The target was a YolD-like family protein from Paenibacillus sp. J31TS4.

Target sequence: MMLPEHVAEIRRHRAELEKKERPTLDEQQVSLISEAIQASLIDGTDITIKVFDMFEDRYITGRVERVDQQLRQIKLAYDGDYEWIKLSDMIGVVE

Starting antibody Fv, with heavy (HC) and light (LC) chains each numbered sequentially: VH: EVQLVESGGGLVQPKGSLKLSCATSGFTIKNYDIHWVRQAPGKDLEWVARISAILYGGATYYAASVKDRITISRDDSQSMLYLEMNSLRSEDTAMYYCVRSNALFLRLADDFWGQGTTLTVSS VL: EIQMTQTTSSLSASLGDRVTISCRASQDIDDELNWYQQQPDGAVKLLIYYADKLQSGVPSRFSGSGSGTDYSLTITNLEQEDIATYFCQQDYNLYVTFGGGTKLEIK

The two are predicted to dock like this:
């Protein structure tokens, strides 16, 4: 019931109201995010992801448990809980 | 700057084989889904194959029309993609494009197309 | 295989016109629909992604709409440079398919 679709719908509506535009990533940023996701998936290490929000970006820390190619999202697990995060909302990583 | 440059096209006889190449620069190919798309003269665009980004396990997918005759592959160290085609038929005659899809990072990654390379299968 | 149908193969319009190009999917594709422009010289450019999102650098006179199985590309204030063929494309189930294209001519 805590569905990525519900979060995505709220964020899509906010983006349509538009104060803050989604940034365009450069190739270095894409590589850093991709490498961090892959490393966490393999080694189970925590990563911190910077997630776009039209009002204030947020940071989420956890382990990548799954990658869903069709829905273009990852399952980030933390402290007995989890969150699905759309790849399109990822704008950075912190080790 | 992102570039994709196809090569290796040419004239081949039916039932022959050919390996197309796509030289890339300006990005790390394993981070993206990369496609081959073709267009026969005067016809529609037709998707041929996909190799997925490594975070998706590098899986490969093929159009039904070419399954079992075509193999997509990549060499990350050389920044190259390949399309190996066997048992060529006249309907494989087309311009072949190498395409970097924006599907990995929807809304944040640009879609890039190469200029194409022509494969002609003659009798 | 998901089939993409563009029933109009050719469209003629005047400069300054508003045109709409339709695309229908054989099943619900959850807005995983892109629009491409192919110039007469063969060059292909992404215009719209995820059904209604404008690609960076594309003029705002291009817009996309639709959901489920029915999608549309709208061009307003038609300009000479818009002479091209327009393809819809789905990427819902990892097996990509294109529509048959709609060739736009200025008359």
């Amino acid at each position: 019931m805590m569905l990525p679709e519900h979060v995505a719908e709220i964020r899509r509506h906010r983006a349509e109201l538009e104060k803050k535009e989604r940034p365009t990533l450069d190739e270095q940023q894409v590589s850093l995010i991709s490498e961090a996701i892959q490393a966490s998936l393999i080694d189970g290490t925590d990563i911190t992801i910077k997630v776009f929000d039209m009002f204030e970006d947020r940071y989420i820390t956890g382990r990548v448990e799954r990658v869903d190619q069709q829905l273009r999202q990852i399952k980030l697990a933390y402290d007995g809980d989890y969150e699905w995060i759309k790849l399109s909302d990822m704008i950075g990583v912190v080790e | 700057e992102v570039q994709l440059v196809e090569s290796g096209g040419g004239l081949v006889q039916p039932k022959g084989s050919l390996k197309l190449s796509c030289a890339t620069s300006g990005f790390t190919i394993k981070n993206y889904d990369i496609h081959w798309v073709r267009q026969a003269p005067g016809k529609d665009l037709e998707w041929v194959a996909r190799i997925s980004a490594i975070l998706y396990g590098g899986a490969t997918y093929y159009a039904a029309s070419v399954k079992d005759r075509i193999t997509i592959s990549r060499d990350d160290s050389q920044s190259m993609l390949y399309l190996e085609m066997n048992s060529l038929r006249s309907e494989d005659t087309a311009m072949y494009y190498c395409v970097r899809s924006n599907a990995l990072f929807l809304r944040l990654a640009d879609d890039f197309w190469g200029q194409g390379t022509t494969l002609t299968v003659s009798s | 295989e998901i089939q993409m149908t563009q029933t109009t193969s050719s469209l003629s319009a005047s400069l300054g016109d508003r045109v709409t190009i339709s695309c229908r999917a054989s099943q619900d594709i959850d807005d995983e629909l892109n629009w491409y422009q192919q110039q007469p010289d063969g060059a292909v450019k992404l215009l719209i992604y995820y059904a209604d999102k404008l690609q960076s650098g594309v003029p705002s006179r291009f817009s996309g709409s639709g959901s489920g199985t029915d999608y549309s590309l709208t061009i307003t204030n038609l300009e000479q440079e818009d002479i091209a063929t327009y393809f819809c494309q789905q990427d819902y189930n990892l097996y990509v398919t294109f529509g048959g294209g709609t060739k736009l001519e200025i008359k």

All structures and shifts in binding described here were computed, not measured.

The first candidate combined HC Y32N, HC D33R and LC Y92R. HC Tyr32 had hydrogen-bonded to target Glu27 and touched Val30, HC Asp33 had bonded to target Gln69, and the LC Tyr92 backbone to target Gln70. The variant showed a large loss in predicted affinity. It could not be placed reliably on the target, perhaps because several polar contacts were disturbed at once.

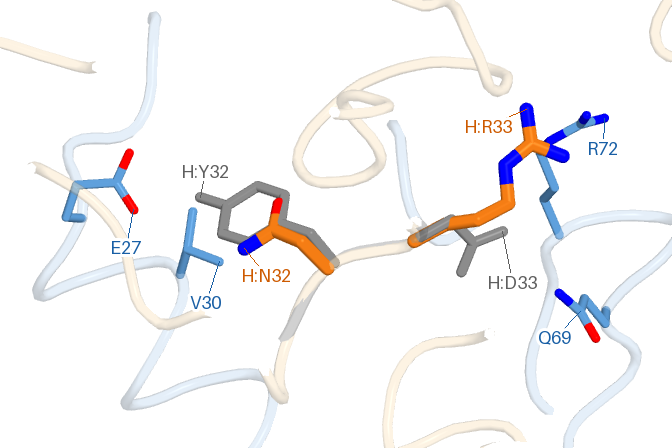
HC Y32N and D33R overlaid on the parent's pose near target Glu27, Val30, Gln69 and Arg72, with old side chains gray, new ones orange and target residues blue. Throughout, dashed lines are the polar contacts of just the one model drawn; the discussion ignores those that don't recur across predictions.

Again from the starting sequence came HC F27N, R50N and Y56Q. HC Phe27 had rested on target Glu27, HC Arg50 near the like-charged target Arg72, and HC Tyr56 against target Val67, Gln69 and Leu87. This binder was predicted to be far looser than the parent sequence. No dependable complex emerged, but losing two aromatic rings may have outweighed any relief from repulsion.

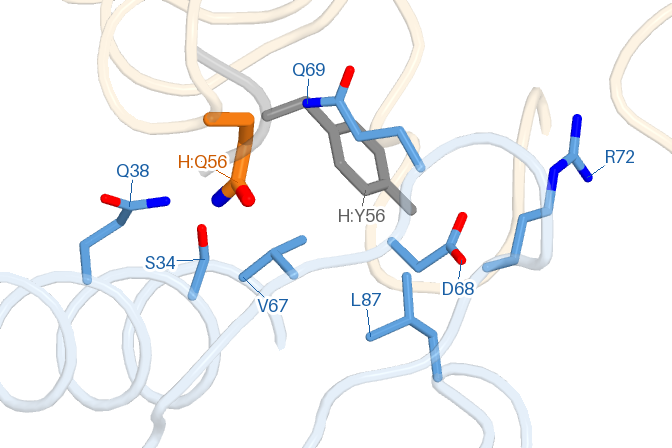
HC Y56Q beside target Val67, Gln69 and Leu87.

HC I54N and L106N replaced an isoleucine lying against target Gln38 and a leucine grazing target Ser88. Against the target, the pair made for a better predicted binder and became the parent sequence. HC Asn54 still met Gln38, HC Asn106 had no stable partner, and HC Phe27 left target Glu27. These contacts did not explain the gain.

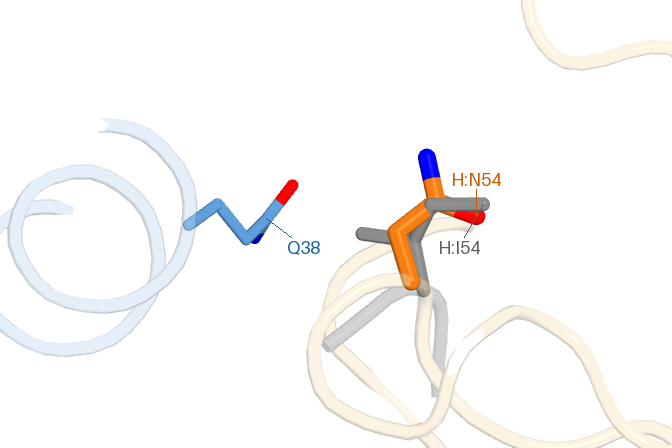
HC I54N beside target Gln38.

The next candidate carried HC D33R, L104I and N106L. HC Asp33 had hydrogen-bonded to target Gln69, HC Leu104 had brushed target Ser34 and Leu87, and HC Asn106 had made no lasting contact. Under these changes, the modelled interface became much weaker, with no trustworthy structure. Both candidates containing HC D33R had now fared badly, suggesting that a long, positive side chain fitted poorly beside Gln69.

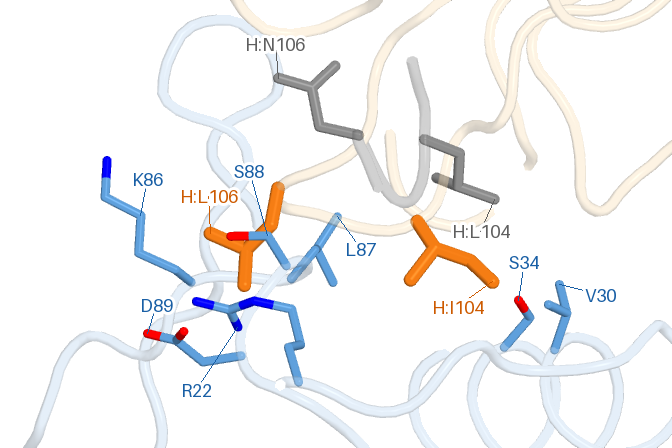
HC N106L and L104I overlaid on the parent's pose near target Ser34, Leu87 and Ser88.

HC L55R, Y56T and R107E followed. HC Leu55 had touched target Ser34, HC Tyr56 had covered target Val67, Gln69 and Leu87, and HC Arg107 had leaned on target Arg22 despite their shared charge. When binding was computed, the result was a large loss relative to the parent sequence. The binding mode was unresolved, though stripping hydrophobic side chains from CDR-H2 was a plausible cause.

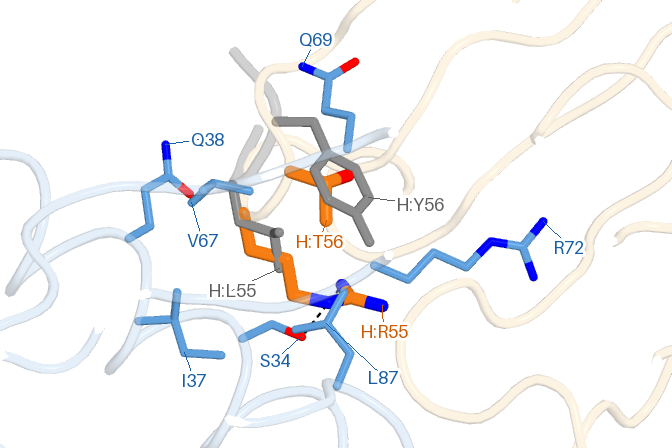
HC L55R and Y56T near target Ser34, Val67, Gln69 and Leu87.

HC L55R was then combined with HC L108I and LC Y92I. The two leucines had contacted target Ser34 and Leu25, respectively, and the tyrosine had just reached target Gln70. Predicted affinity fell steeply. Without a reliable model the cause stayed uncertain, but arginine at HC 55 was again a suspect, since burying an unpaired charge is costly.

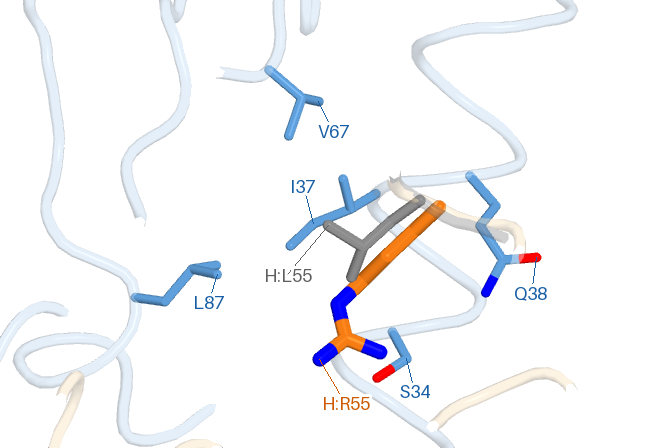
HC L55R overlaid on the parent's pose near target Ser34, Ile37 and Leu87.

Another candidate joined HC N31S, HC A103W and LC L94Q. HC Asn31 had hydrogen-bonded to target Ser31 and touched Ser34, the HC Ala103 backbone had bonded to target Arg72, and LC Leu94 had met target Gln69. Binding was predicted to be about on par with the parent sequence, which was kept. HC Ser31 only skimmed the target, but HC Trp103 reached target Val30 and Leu87, HC Thr28 bonded to target Ser31, and LC Gln94 stayed on Gln69. Gains and losses may have cancelled.

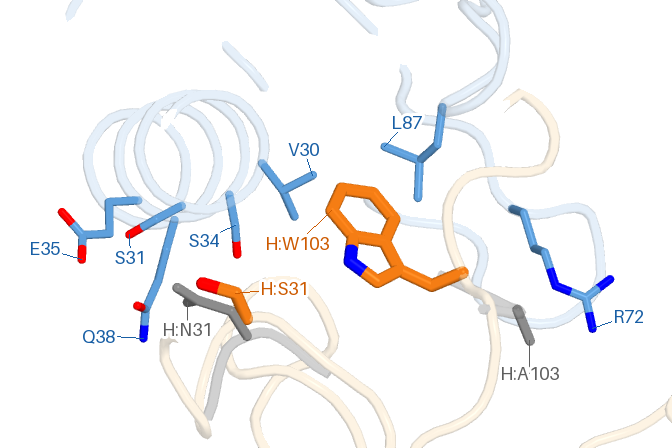
HC N31S and A103W near target Val30, Ser31, Arg72 and Leu87.

HC N54K, L104P and L108E came next. HC Asn54 had rested on target Gln38, HC Leu104 lightly on target Ser34 and Leu87, and HC Leu108 on target Leu25. Together they made for a better predicted binder and were carried forward. HC Lys54 kept the Gln38 contact, HC Pro104 grazed target Leu87 and Ser88, and HC Glu108 grazed target Thr24. Elsewhere, the HC Thr28 backbone bonded to target Glu27, and HC Arg50 no longer sat close to target Arg72. Proline may have stiffened CDR-H3 in a useful shape, though its effect was not isolated.

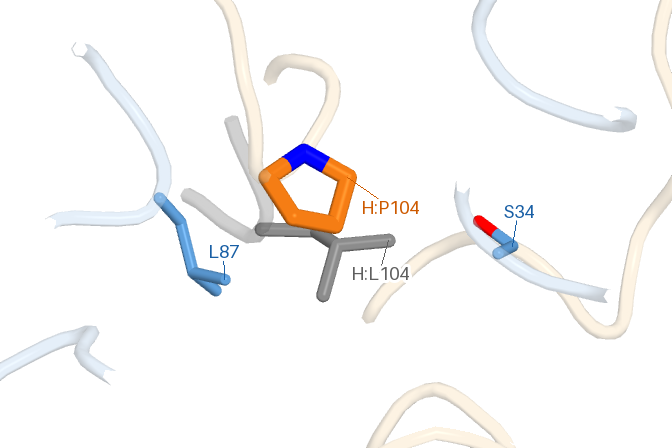
HC L104P near target Ser34 and Leu87.

HC P104L, HC E108P and LC N93D altered residues in only glancing contact with the target, the first at Leu87 and Ser88, the second at Thr24 and the third at Gln70. Under these changes, the predicted interface became weaker. Yet HC Leu104 settled against target Val30, Ile33 and Leu87, and HC Pro108 against Thr24. HC Phe105 lost target Met90, so the added packing may have come at the expense of the loop's overall fit.

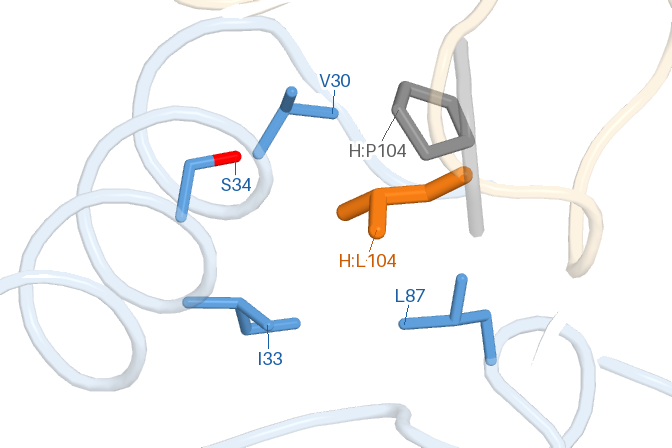
HC P104L near target Val30, Ile33 and Leu87.

The following candidate bore HC S52T, Y56H and R107E. HC Ser52 had hydrogen-bonded to target Gln69, HC Tyr56 had spanned target Val67, Gln69 and Leu87, and HC Arg107 had touched target Arg22 and Ser88. Examined for binding, it gave a large computed loss. HC Glu107 formed a salt bridge with Arg22, but HC Thr52 touched Gln69 without the bond, and HC His56 retained only Gln69. The new charge pair apparently could not repay the lost bond and hydrophobic cover.

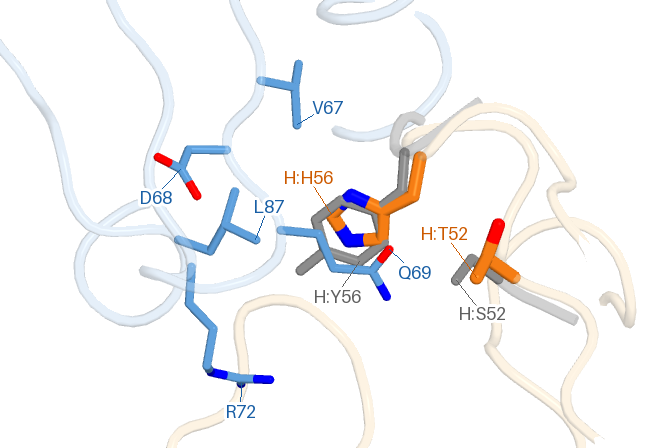
HC Y56H and S52T near target Val67, Gln69 and Leu87.

HC F105L was tried with LC E32Y and V96W. HC Phe105 had nestled among target Leu25, Val30, Ile33, Ile37, Leu87 and Met90, LC Glu32 had formed a salt bridge with target Arg72, and LC Val96 had lacked a regular partner. Predicted affinity dropped. HC Leu105 held only Val30, Ile33 and Leu87, LC Tyr32 merely lay against Arg72, and LC Trp96 found no stable contact. Both the reduced packing and the missing charge pair could have contributed.

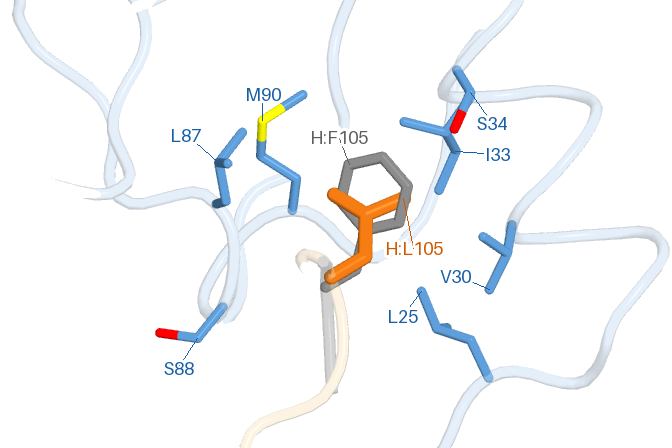
HC F105L among target Leu25, Val30, Ile33, Leu87 and Met90.

A related candidate combined HC F105L and LC E32Y, at the same hydrophobic patch and salt bridge, with HC N106L. In this parent sequence, HC Asn106 had touched target Thr24 and Leu25 and hydrogen-bonded to the latter's backbone. The binder was predicted to be looser than its parent. HC Leu105 kept target Met90 this time, but the salt bridge was again absent, and HC Leu106 only brushed target Leu25 and Val30. Lost polar bonds probably mattered alongside the missing ring.

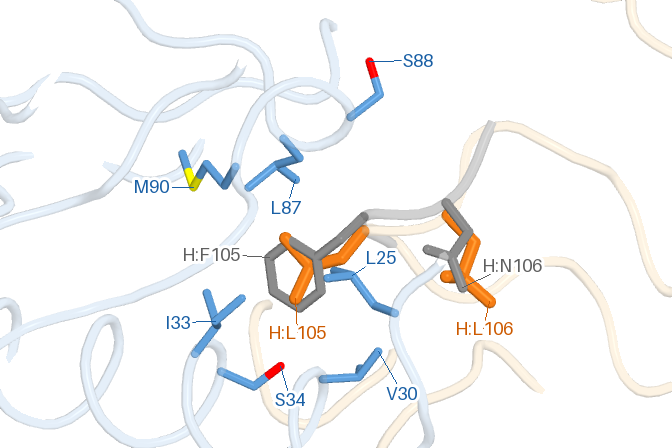
HC F105L and N106L near target Leu25, Val30, Leu87 and Met90.

HC Y32F, F105G and N106G changed the tyrosine bonded to target Glu27, the phenylalanine in the hydrophobic patch and the asparagine bonded to target Leu25. Against the target, they made for a far worse predicted binder, with no credible bound arrangement. Adjacent glycines likely emptied the patch and loosened the loop, while HC Phe32 lacked a hydroxyl to offer Glu27.

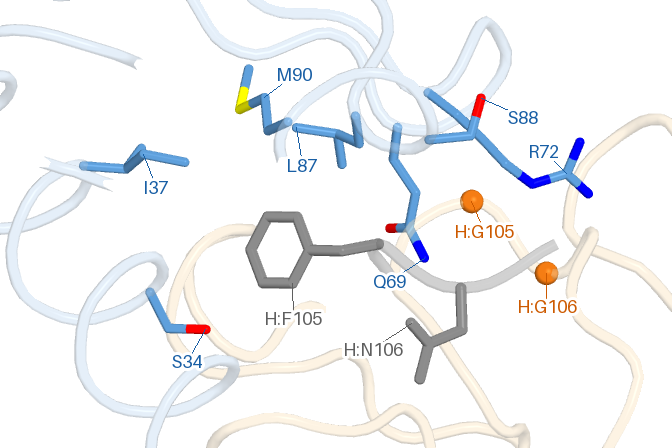
HC F105G and N106G overlaid on the parent's pose near target Ile37, Leu87 and Met90.

Next were HC N31H, Y32H and F105Y. HC Asn31 had touched target Val30 and bonded to Ser31, HC Tyr32 had bonded to target Glu27, and HC Phe105 had filled the hydrophobic patch. With these changes, the modelled interface became much weaker. HC His31 touched target Ser31, Ser34 and Glu35 without a hydrogen bond, while HC His32 kept its bond. HC Tyr105 bonded to target Ser34 but lost Ile37 and Met90, hinting that its hydroxyl shifted the ring, although the histidines could have shared the blame.

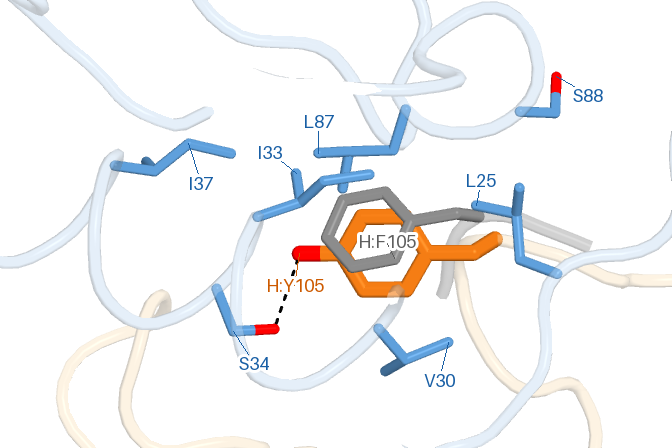
HC F105Y among target Leu25, Val30, Ile33, Ser34 and Leu87.

HC L55Y, HC F105L and LC L94I replaced residues contacting target Ser34, the hydrophobic patch and target Gln69, respectively. The binding prediction returned a loss relative to the parent sequence. HC Tyr55 added target Ile37 and Leu87 and LC Ile94 kept Gln69, but HC Leu105 gave up target Leu25, Val30 and Ile37, and HC Tyr56 left target Val67. Leucine again seemed too small to replace the ring.

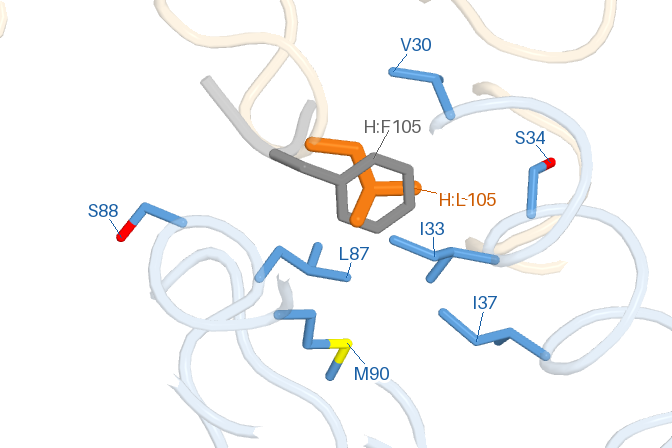
HC F105L near target Ile33, Ser34, Leu87 and Met90.

A further candidate carried HC L55W, HC N106I and LC D91E. HC Leu55 had touched target Ser34, HC Asn106 had held target Thr24 and Leu25, and LC Asp91 had grazed target Arg72. Predicted affinity fell sharply. HC Trp55 bonded to Ser34 and spread over target Ile37, Gln38, Val67 and Leu87, and the LC Glu91 backbone bonded to Arg72. However, HC Ile106 only skimmed target Pro23 and Ser88, and HC Thr28 lost its bond to target Glu27. The added bulk may have disturbed more valuable contacts than it created.

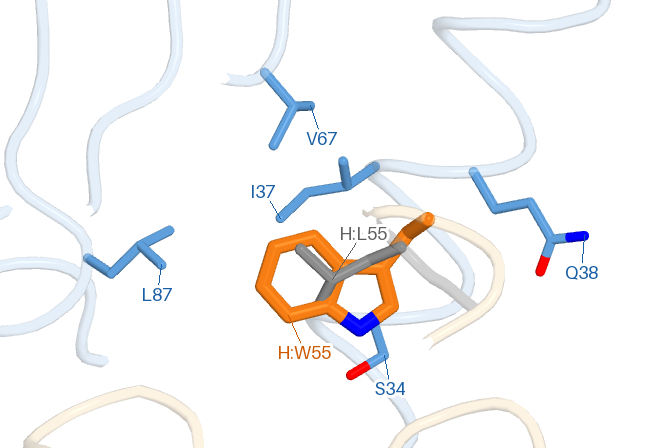
HC L55W near target Ser34, Ile37, Gln38, Val67 and Leu87.

HC T28I, K54L and Y56F were made together. The HC Thr28 backbone had bonded to target Glu27, HC Lys54 had touched target Gln38, and HC Tyr56 had covered target Val67, Gln69 and Leu87. This binder was predicted to be tighter than the parent sequence and replaced it. HC Ile28 kept the bond and also packed against Glu27, HC Leu54 added target Glu35, and HC Phe56 retained the ring's contacts. HC Asn31 gained bonds to Glu27, although HC Ser52 lost its bond to Gln69. Modest extra packing along the target's helix may have helped, but no single change could be credited.

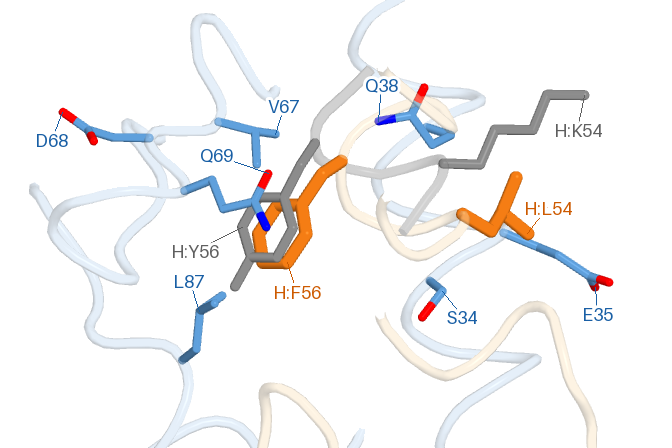
HC Y56F and K54L near target Glu35, Gln38, Val67, Gln69 and Leu87.

That candidate was the best overall, with a confidently modelled interface and far better predicted binding than the start. It carried HC T28I, I54L, Y56F, L104P, L106N and L108E, with the LC unchanged.

Final sequence: VH: EVQLVESGGGLVQPKGSLKLSCATSGFIIKNYDIHWVRQAPGKDLEWVARISALLFGGATYYAASVKDRITISRDDSQSMLYLEMNSLRSEDTAMYYCVRSNAPFNREADDFWGQGTTLTVSS VL: EIQMTQTTSSLSASLGDRVTISCRASQDIDDELNWYQQQPDGAVKLLIYYADKLQSGVPSRFSGSGSGTDYSLTITNLEQEDIATYFCQQDYNLYVTFGGGTKLEIK

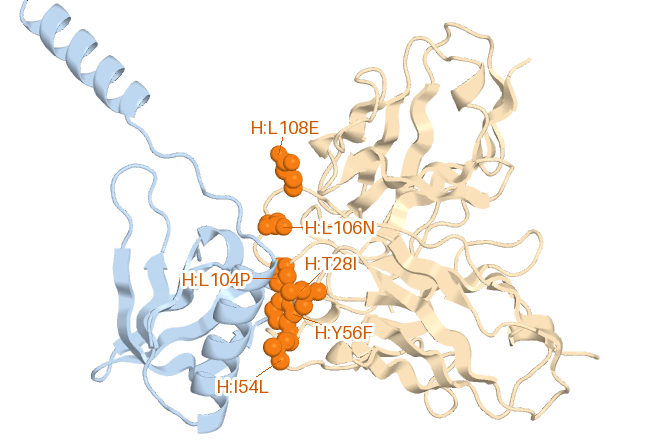
The whole final complex, with the target pale blue, the binder pale orange and side chains that differ from the start as orange spheres.

Although changes always came in groups, the predictions favored a recognizable pattern. At its center were phenylalanine at HC 105, against target Leu25, Val30, Ile33, Leu87 and Met90, and phenylalanine or tyrosine at HC 56, over target Val67, Gln69 and Leu87. Medium-sized aliphatic side chains at HC 28, 54 and 55 suited the target helix from Glu27 to Gln38, though HC 54 also accepted polar ones. Around these, the favored designs kept HC Asn31 and Tyr32 for hydrogen bonds to target Ser31 and Glu27, HC Asp33 for target Gln69, and acidic LC Glu32 for target Arg72, with HC Pro104 and Asn106 possibly shaping CDR-H3. The predictions disfavored candidates with arginine at HC 33 or 55, large rings at HC 55, smaller polar residues at HC 56, glutamate at HC 107, or any tested replacement of HC Phe105 or Asn106, even when new contacts appeared.